Interviewer: The target is a pyrin domain-containing protein from Xenopus tropicalis: MGKTTWDALVLTLGNLPPEKFIMFKGKLNNFNVPGINRVTRSELEGKSVIDVADLLIRRYTKAKGIQVTLMVLAEIGEREACEELREALKGVEDYNEPMETADSMR

The starting nanobody, numbered sequentially along its chain, is: QVQLVESGGGLVQAGGSLRLSCAASGSLFSFLNVGWYRQAPGKQRDFLAVISFVGRTKYADSVKGRFTISRDNAKNTAYLQMNSLKVEDTAVYYCAANSLLEPDKVYWGQGTQVTVSS

Computed backbone of the complex, before any changes:
């Protein structure tokens, strides 16, 4: 049923306890990726799970948004949510993570 | 920082099997793409297989069907199961890893020798 990156992010973030979602937004605000503008507090304040999932994809693209989400979840101690996201991504085909470990590792 | 150590290499007869391990130090393993490569004397290093940070795999045509890459994030380890080995599989085998967020920073293991005798 239309399993997408967006669906996996919404499911995973939506299953967080409310206090953990607040922590997720806080950590995301302070998360730096070289070459990509930081997500500001004003972009996150008052935003729902749906809004944040949209933002992750818009800011980082699908593949990098997934990795950022996994790393932020790990930083706030949500190991189970990380595993749930990895599970939710099985069968999702609307993104390519570059598997260029092979192609870039000459 | 991540350090990678290969193990499981050795001497095996043609037709045999061997499993290589790539153990990673530190807390970053589950975010890394991990690949296996090999290099025979006088030849370029060849790509064999890669497993992404979400578990998707890709294989070189020359090993597809014989080799299987896998990972165990709880043990910070990736594996290369090699079946139906041939003399031409003789090489030093390397694991390597990178992050999608910093793809130019590549971590390499020191390599493990695999020798296949006929």
């Amino acid at each position: 049923m239309g399993k997408t990156t967006w669906d996996a992010l919404v499911l995973t973030l939506g299953n967080l306890p409310p206090e953990k979602f607040i922590m997720f937004k806080g950590k995301l605000n302070n998360f730096n990726v070289p070459g990509i503008n930081r997500v500001t507090r004003s972009e996150l304040e008052g935003k729902s799970v749906i809004d944040v999932a949209d933002l992750l994809i818009r800011r980082y693209t699908k593949a990098k948004g997934i990795q950022v989400t996994l790393m932020v979840l790990a930083e706030i101690g949500e190991r189970e949510a990380c595993e749930e996201l990895r599970e939710a991504l099985k069968g999702v085909e609307d993104y390519n993570e570059p598997m260029e470990t092979a192609d870039s590792m000459r | 920082q991540v350090q990678l150590v290969e193990s499981g290499g050795g001497l095996v007869q043609a037709g045999g099997s061997l499993r290589l391990s790539c153990a990673a130090s530190g807390s970053l393993f589950s975010f890394l793409n991990v690949g296996w490569y090999r290099q025979a004397p006088g030849k370029q290093r060849d790509f064999l297989a890669v497993i992404s940070f979400v578990g998707r795999t890709k294989y070189a045509d020359s090993v597809k069907g014989r080799f299987t890459i896998s990972r165990d994030n709880a043990k910070n380890t990736a594996y290369l199961q090699m079946n139906s080995l041939k003399v031409e599989d003789t090489a030093v085998y390397y694991c390597a890893a990178n992050s999608l967020l910093e793809p130019d920073k590549v971590y390499w293991g020191q390599g493990t020798q695999v020798t296949v005798s006929s």

Designer: Every structure and binding outcome here is a prediction from computed models, not a measurement.

Interviewer: What happens with F31→A + L100→E, in the binder's CDR1 and CDR3?

Designer: Predicted binding is weaker, so the starting design remains the reference. Alanine keeps a backbone hydrogen bond to target Q67 but loses the ring that lay against target L70 and M71. Glutamate trades leucine's contacts with target A63, K64 and P98 for Q67, and the binder shifts. Lost hydrophobic contact is a plausible cause, though neither mutation is isolated.

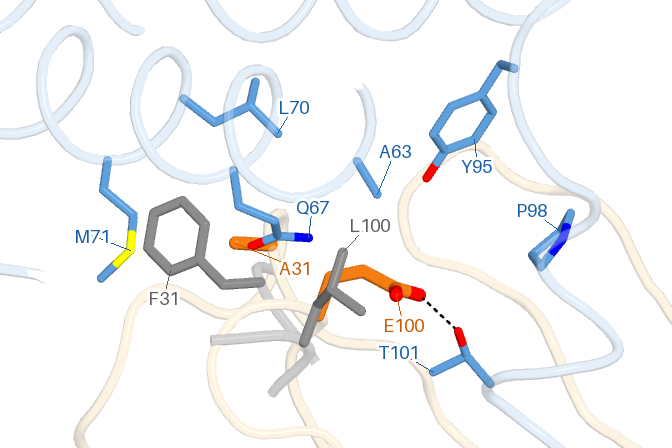
F31→A + L100→E near target Q67, L70 and M71, with old side chains gray, new ones orange and target residues blue. Each close-up shows one of several predicted models, with close polar atoms joined by dashes; the text goes by what most predictions agree on, which may be fewer bonds.

Interviewer: And F31→Y + F53→A + S99→G, one in each CDR?

Designer: This candidate is predicted to bind much more weakly. Tyrosine preserves the contacts at 31, but alanine gives up those of F53 with target I66, Q67, L70 and E97, and glycine drops serine's hydrogen bond to Q67. I suspect the missing ring most.

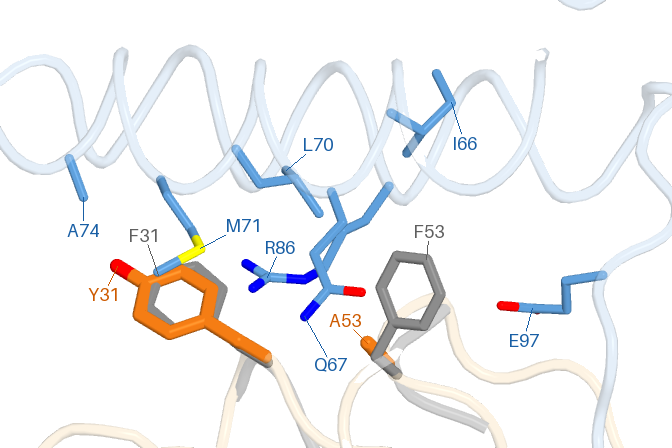
F31→Y + F53→A with target I66, Q67, L70 and E97.

Interviewer: What about S30→W in CDR1 with S52→K + R56→I in CDR2?

Designer: It is a far poorer predicted binder. Tryptophan exchanges hydrogen bonds to target R86 for contact with L70 and C82. Binder S52's hydrogen bond and R56's salt bridge to target E97 both disappear: lysine only grazes E97, and isoleucine rests on target K90. The binder moves, perhaps because that polar anchor is gone.

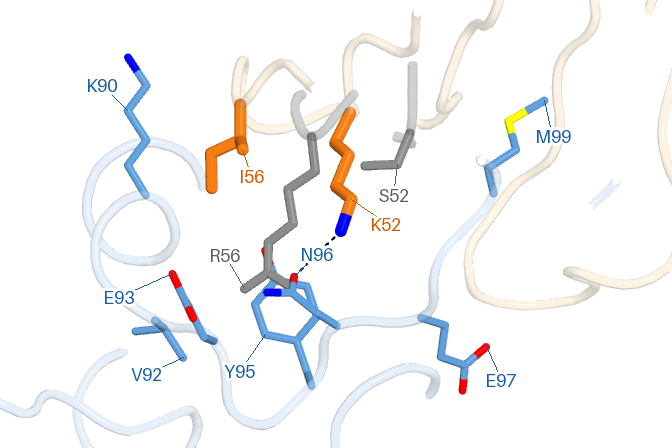
S52→K + R56→I among target K90, Y95, E97 and M99.

Interviewer: How does V34→H + S99→Y, in CDR1 and CDR3, fare?

Designer: The pair is predicted to diminish binding. Valine only brushed target T101, and histidine finds no lasting partner. Tyrosine surrenders serine's hydrogen bond to target Q67 and hardly reaches that residue, so its bulk seems to bring nothing in return.

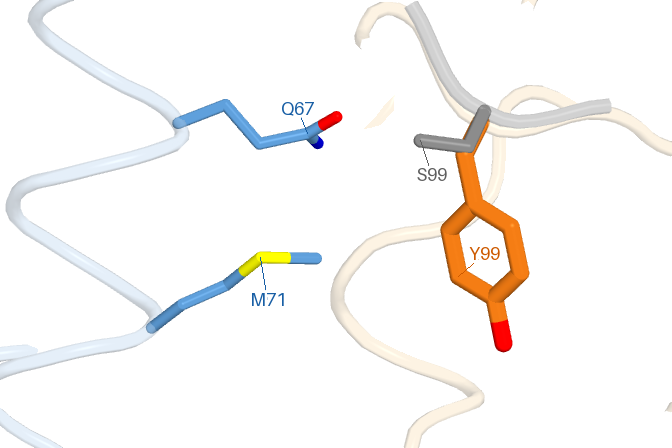
S99→Y beside target Q67 and M71.

Interviewer: What does R56→F do alone in CDR2?

Designer: It is predicted to bind worse. Arginine formed a salt bridge with target E97 and hydrogen bonds to the backbone of V92 and Y95. Phenylalanine lies against target K90, Y95, N96 and P98 but cannot supply those bonds, and binder S52 also lets go of E97. In this setting, the ring apparently fails to repay the polar losses.

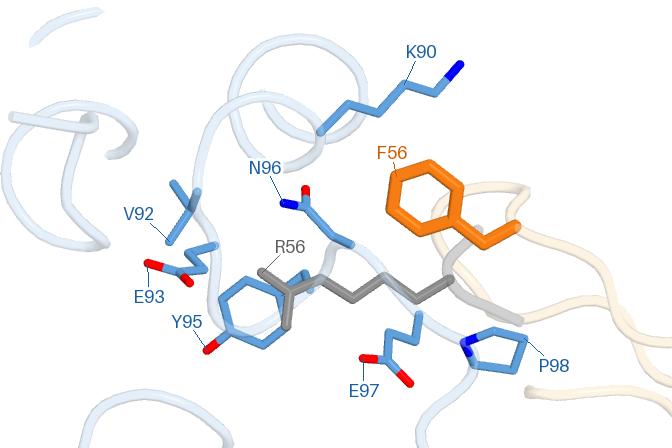
R56→F with target K90, Y95, N96, E97 and P98.

Interviewer: And G35→F + S52→K, in CDR1 and CDR2?

Designer: Predicted binding is much weaker, and the model settles on no reliable arrangement. Glycine sat just within reach of target T101, while serine bonded to E97. Crowding by the larger side chains is possible, but there are no trustworthy new contacts to judge from.

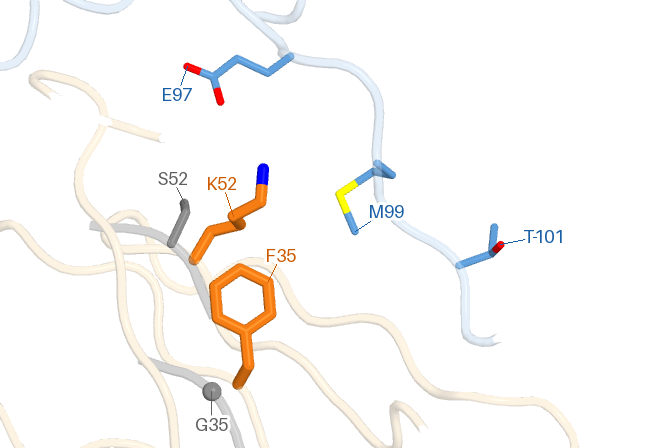
G35→F + S52→K near target E97, M99 and T101.

Interviewer: What comes of P103→Y in CDR3?

Designer: That makes a poorer predicted binder. Proline had no stable contact, and tyrosine merely skims target K64. The contacts don't explain the drop; proline may help hold the loop's shape.

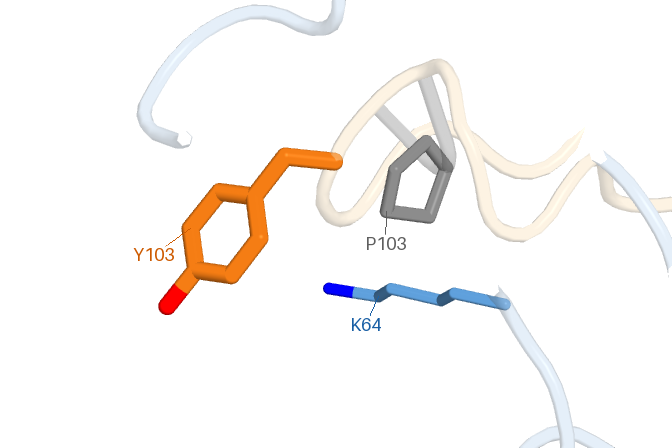
P103→Y beside target K64.

Interviewer: How about S30→R + L100→E, in CDR1 and CDR3?

Designer: This candidate is predicted to bind more tightly and becomes the reference. Glutamate keeps contact with target A63 and K64, adds Q67 and E97 in place of P98, and makes a backbone hydrogen bond to Q67. Arginine retains the backbone bond to target R86 but puts positive charges close together. Glutamate looks the likelier contributor, although it also appeared in a weaker candidate alongside F31→A.

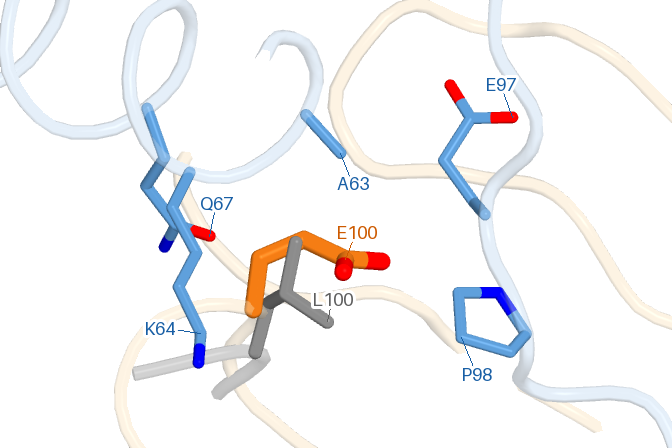
L100→E with target A63, K64, Q67, E97 and P98.

Interviewer: From there, what about R30→S in CDR1 with S52→G + R56→F in CDR2?

Designer: Together they are predicted to boost binding, and all are carried forward. Restoring serine removes the like charge beside target R86. Glycine gives up the side-chain hydrogen bond to target E97, but the binder repositions, and the backbones of its F53 and F56 now bond to E97. The new ring rests on target Y95 and E97, replacing arginine's bonds to V92 and Y95. Since R56→F alone lowered predicted binding earlier, context matters: glycine may let the loop settle closer.

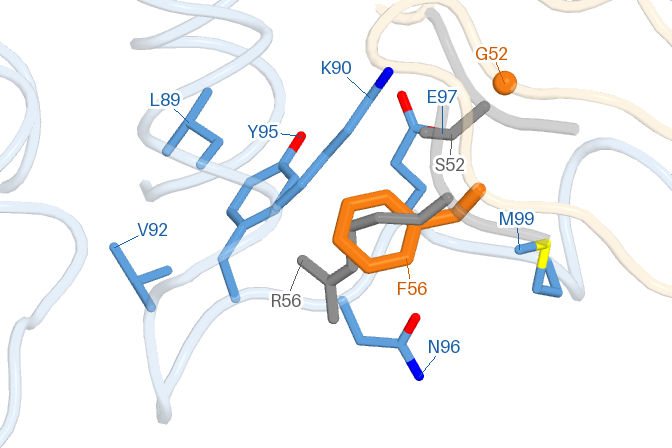
S52→G + R56→F among target L89, K90, Y95 and E97.

Interviewer: What does S99→L do in CDR3?

Designer: Predicted binding is stronger, making this the reference. Serine's hydrogen bond to target Q67 gives way to leucine lying against Q67 and M71, on a target helix. A medium-sized hydrophobic side chain seems to fit here, where glycine made no lasting contact and tyrosine made little.

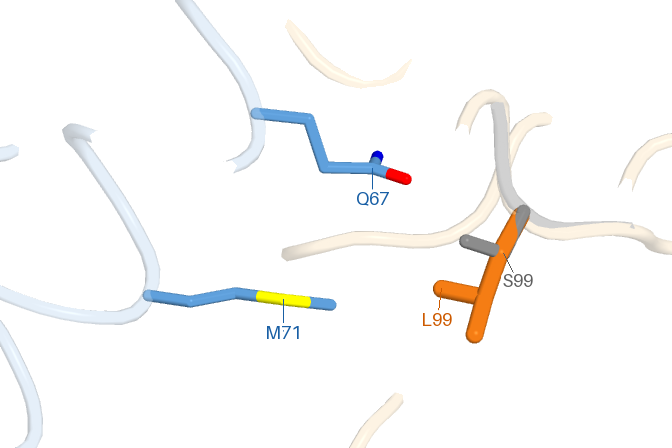
S99→L against target Q67 and M71.

Interviewer: And A97→V, also in CDR3?

Designer: Predicted binding is about the same, so the reference stays. Both side chains only brush target M105, and the added bulk finds little to cover.

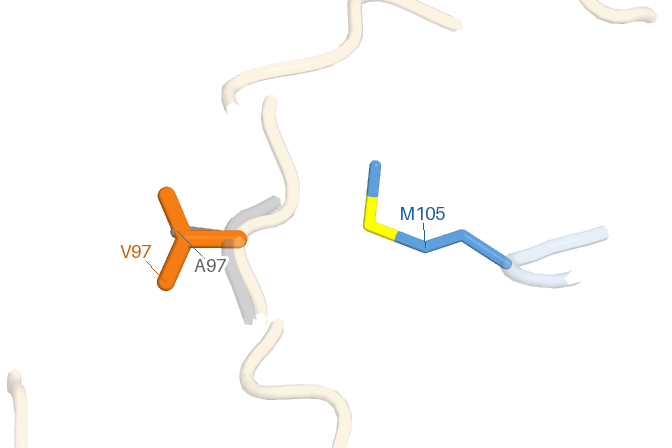
A97→V near target M105.

Interviewer: What happens with F31→Y + F53→Y, in CDR1 and CDR2?

Designer: The candidate is predicted to bind far worse. Both rings keep their contacts, and binder Y53 even adds hydrogen bonds to target Y95 and the backbone of A63 and Q67. However, binder L99 loses its hold on target Q67 and M71. The hydroxyls may be costly to bury or may disturb neighboring side chains; I can't say which tyrosine is responsible.

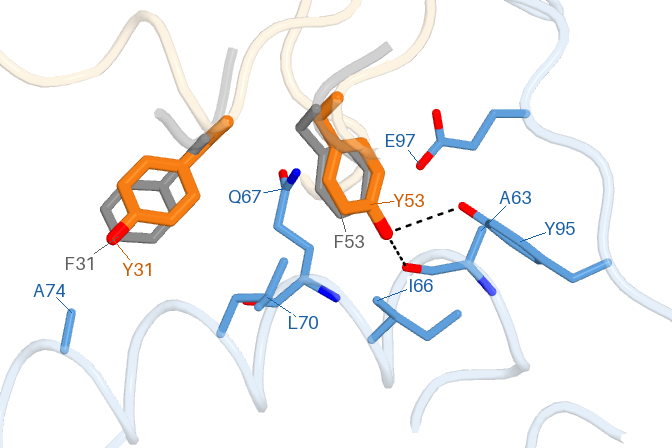
F31→Y + F53→Y with target A63, Q67, L70 and Y95.

Interviewer: How does G35→Y, at the end of CDR1, fare?

Designer: It leaves predicted binding essentially unchanged and is not kept. Tyrosine reaches target M105, where glycine had no stable contact, while binder F56 loses target P98. A large ring can evidently fit at 35, so bulk there may not explain the result for G35→F + S52→K.

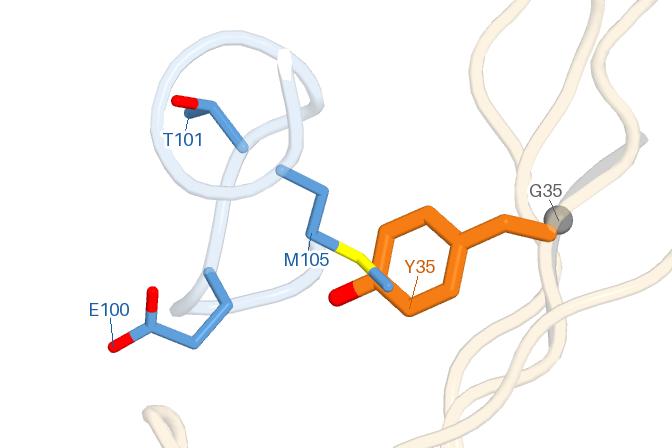
G35→Y near target E100, T101 and M105.

Interviewer: What about V54→N + K58→N in CDR2 with E100→Y in CDR3?

Designer: They are predicted to diminish binding sharply. Valine nestled among target R86, L89, Y95 and E97, whereas asparagine holds none of them. Position 58 loses target P98 and E100. Tyrosine keeps target A63 and K64 and reaches T101, but loses the backbone bond to Q67. The binder shifts, and its F56 leaves target K90 and Y95, suggesting that a loosened CDR2 is part of the cost.

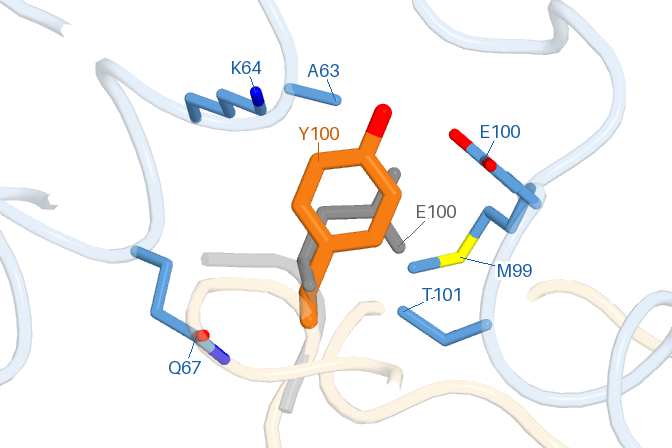
E100→Y with target A63, K64, Q67 and T101.

Interviewer: And S30→Y in CDR1?

Designer: It is about an equal predicted binder, so serine stays. Tyrosine replaces the backbone bond to target R86 with contacts to C82, E83 and R86, including a hydrogen bond to E83. Binder R71 also comes near the like-charged R86, which might offset the gain.

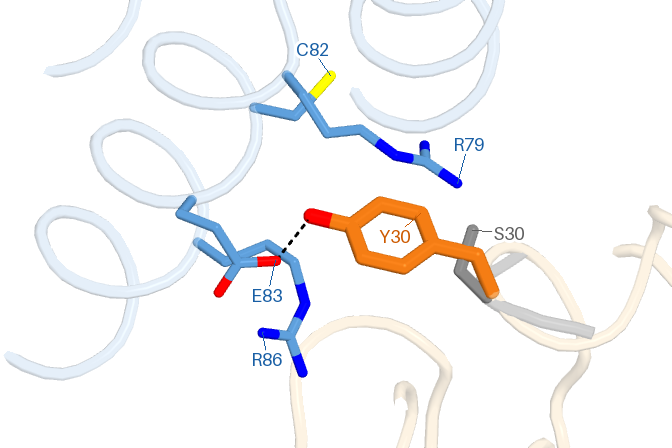
S30→Y beside target C82, E83 and R86.

Interviewer: What of S30→T in CDR1 with A96→V + V106→I in CDR3?

Designer: Predicted binding hardly moves, and the reference stands. Threonine keeps the backbone bond to target R86. Both CDR3 positions still touch target M105, with isoleucine also reaching target R106. These conservative changes largely reproduce what was there.

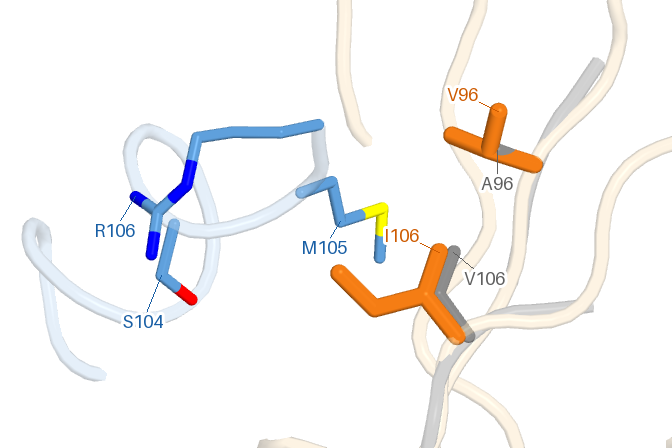
A96→V + V106→I near target S104, M105 and R106.

Interviewer: What does E100→S do in CDR3?

Designer: It is predicted to bind about as well, and glutamate is retained. Serine loses contact with target A63 and K64 but keeps the backbone hydrogen bond to Q67. That suggests the backbone's placement matters more here than the negative charge.

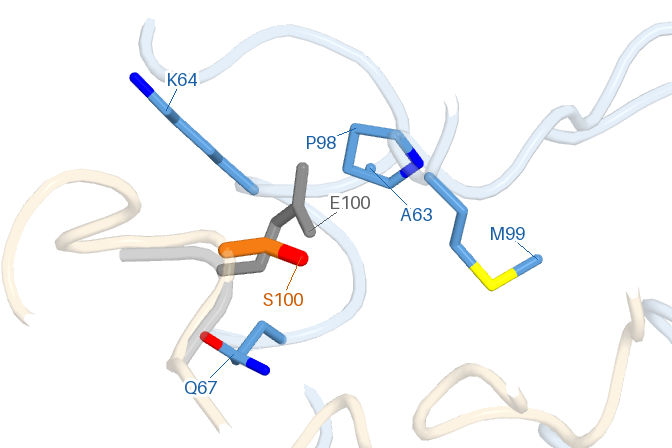
E100→S with target A63, K64 and Q67.

Interviewer: Which design is best overall?

Designer: The one carrying S52→G + R56→F + S99→L + L100→E, which is predicted to bind far more tightly than the start: QVQLVESGGGLVQAGGSLRLSCAASGSLFSFLNVGWYRQAPGKQRDFLAVIGFVGFTKYADSVKGRFTISRDNAKNTAYLQMNSLKVEDTAVYYCAANLELEPDKVYWGQGTQVTVSS

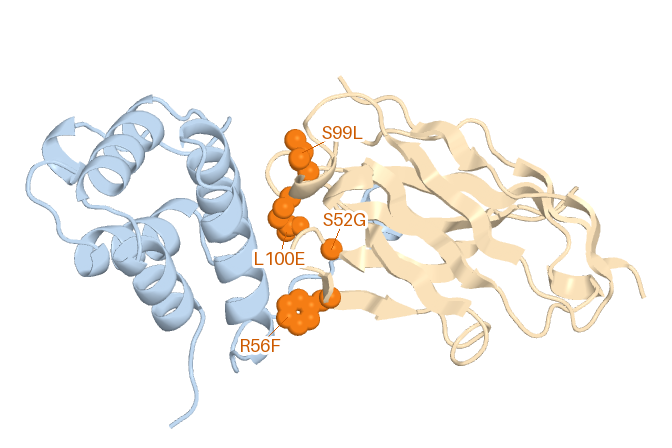
The final complex, with the target pale blue, the binder pale orange and side chains that differ from the start as orange spheres.

Interviewer: So what does this target want from a binder?

Designer: The predictions favor hydrophobic side chains over the target's helical surface around Q67, L70 and M71: phenylalanines at binder 31 and 53, and leucines at 99 and 101, though 101 was never varied. Backbone hydrogen bonds from binder 31, 100 and 101 to target Q67 accompany them.

In CDR2, they favor G52, V54 and F56 together, with the valine and phenylalanine covering target L89 and Y95 while the loop's backbone bonds to target E97. Binder Y37, V106 and W108 cover target M105, where extra bulk nearby brings no predicted gain. Binder 30 tolerates serine, threonine or tyrosine, and 100 accepts glutamate or serine.

The predictions argue against replacing binder P103 with tyrosine, or removing R56 while leaving the rest of the starting design unchanged. Alanine or tyrosine at 31 or 53, lysine at 52, asparagine at 54, and glycine or tyrosine at 99 also look best avoided, though each appears only in combination with other mutations.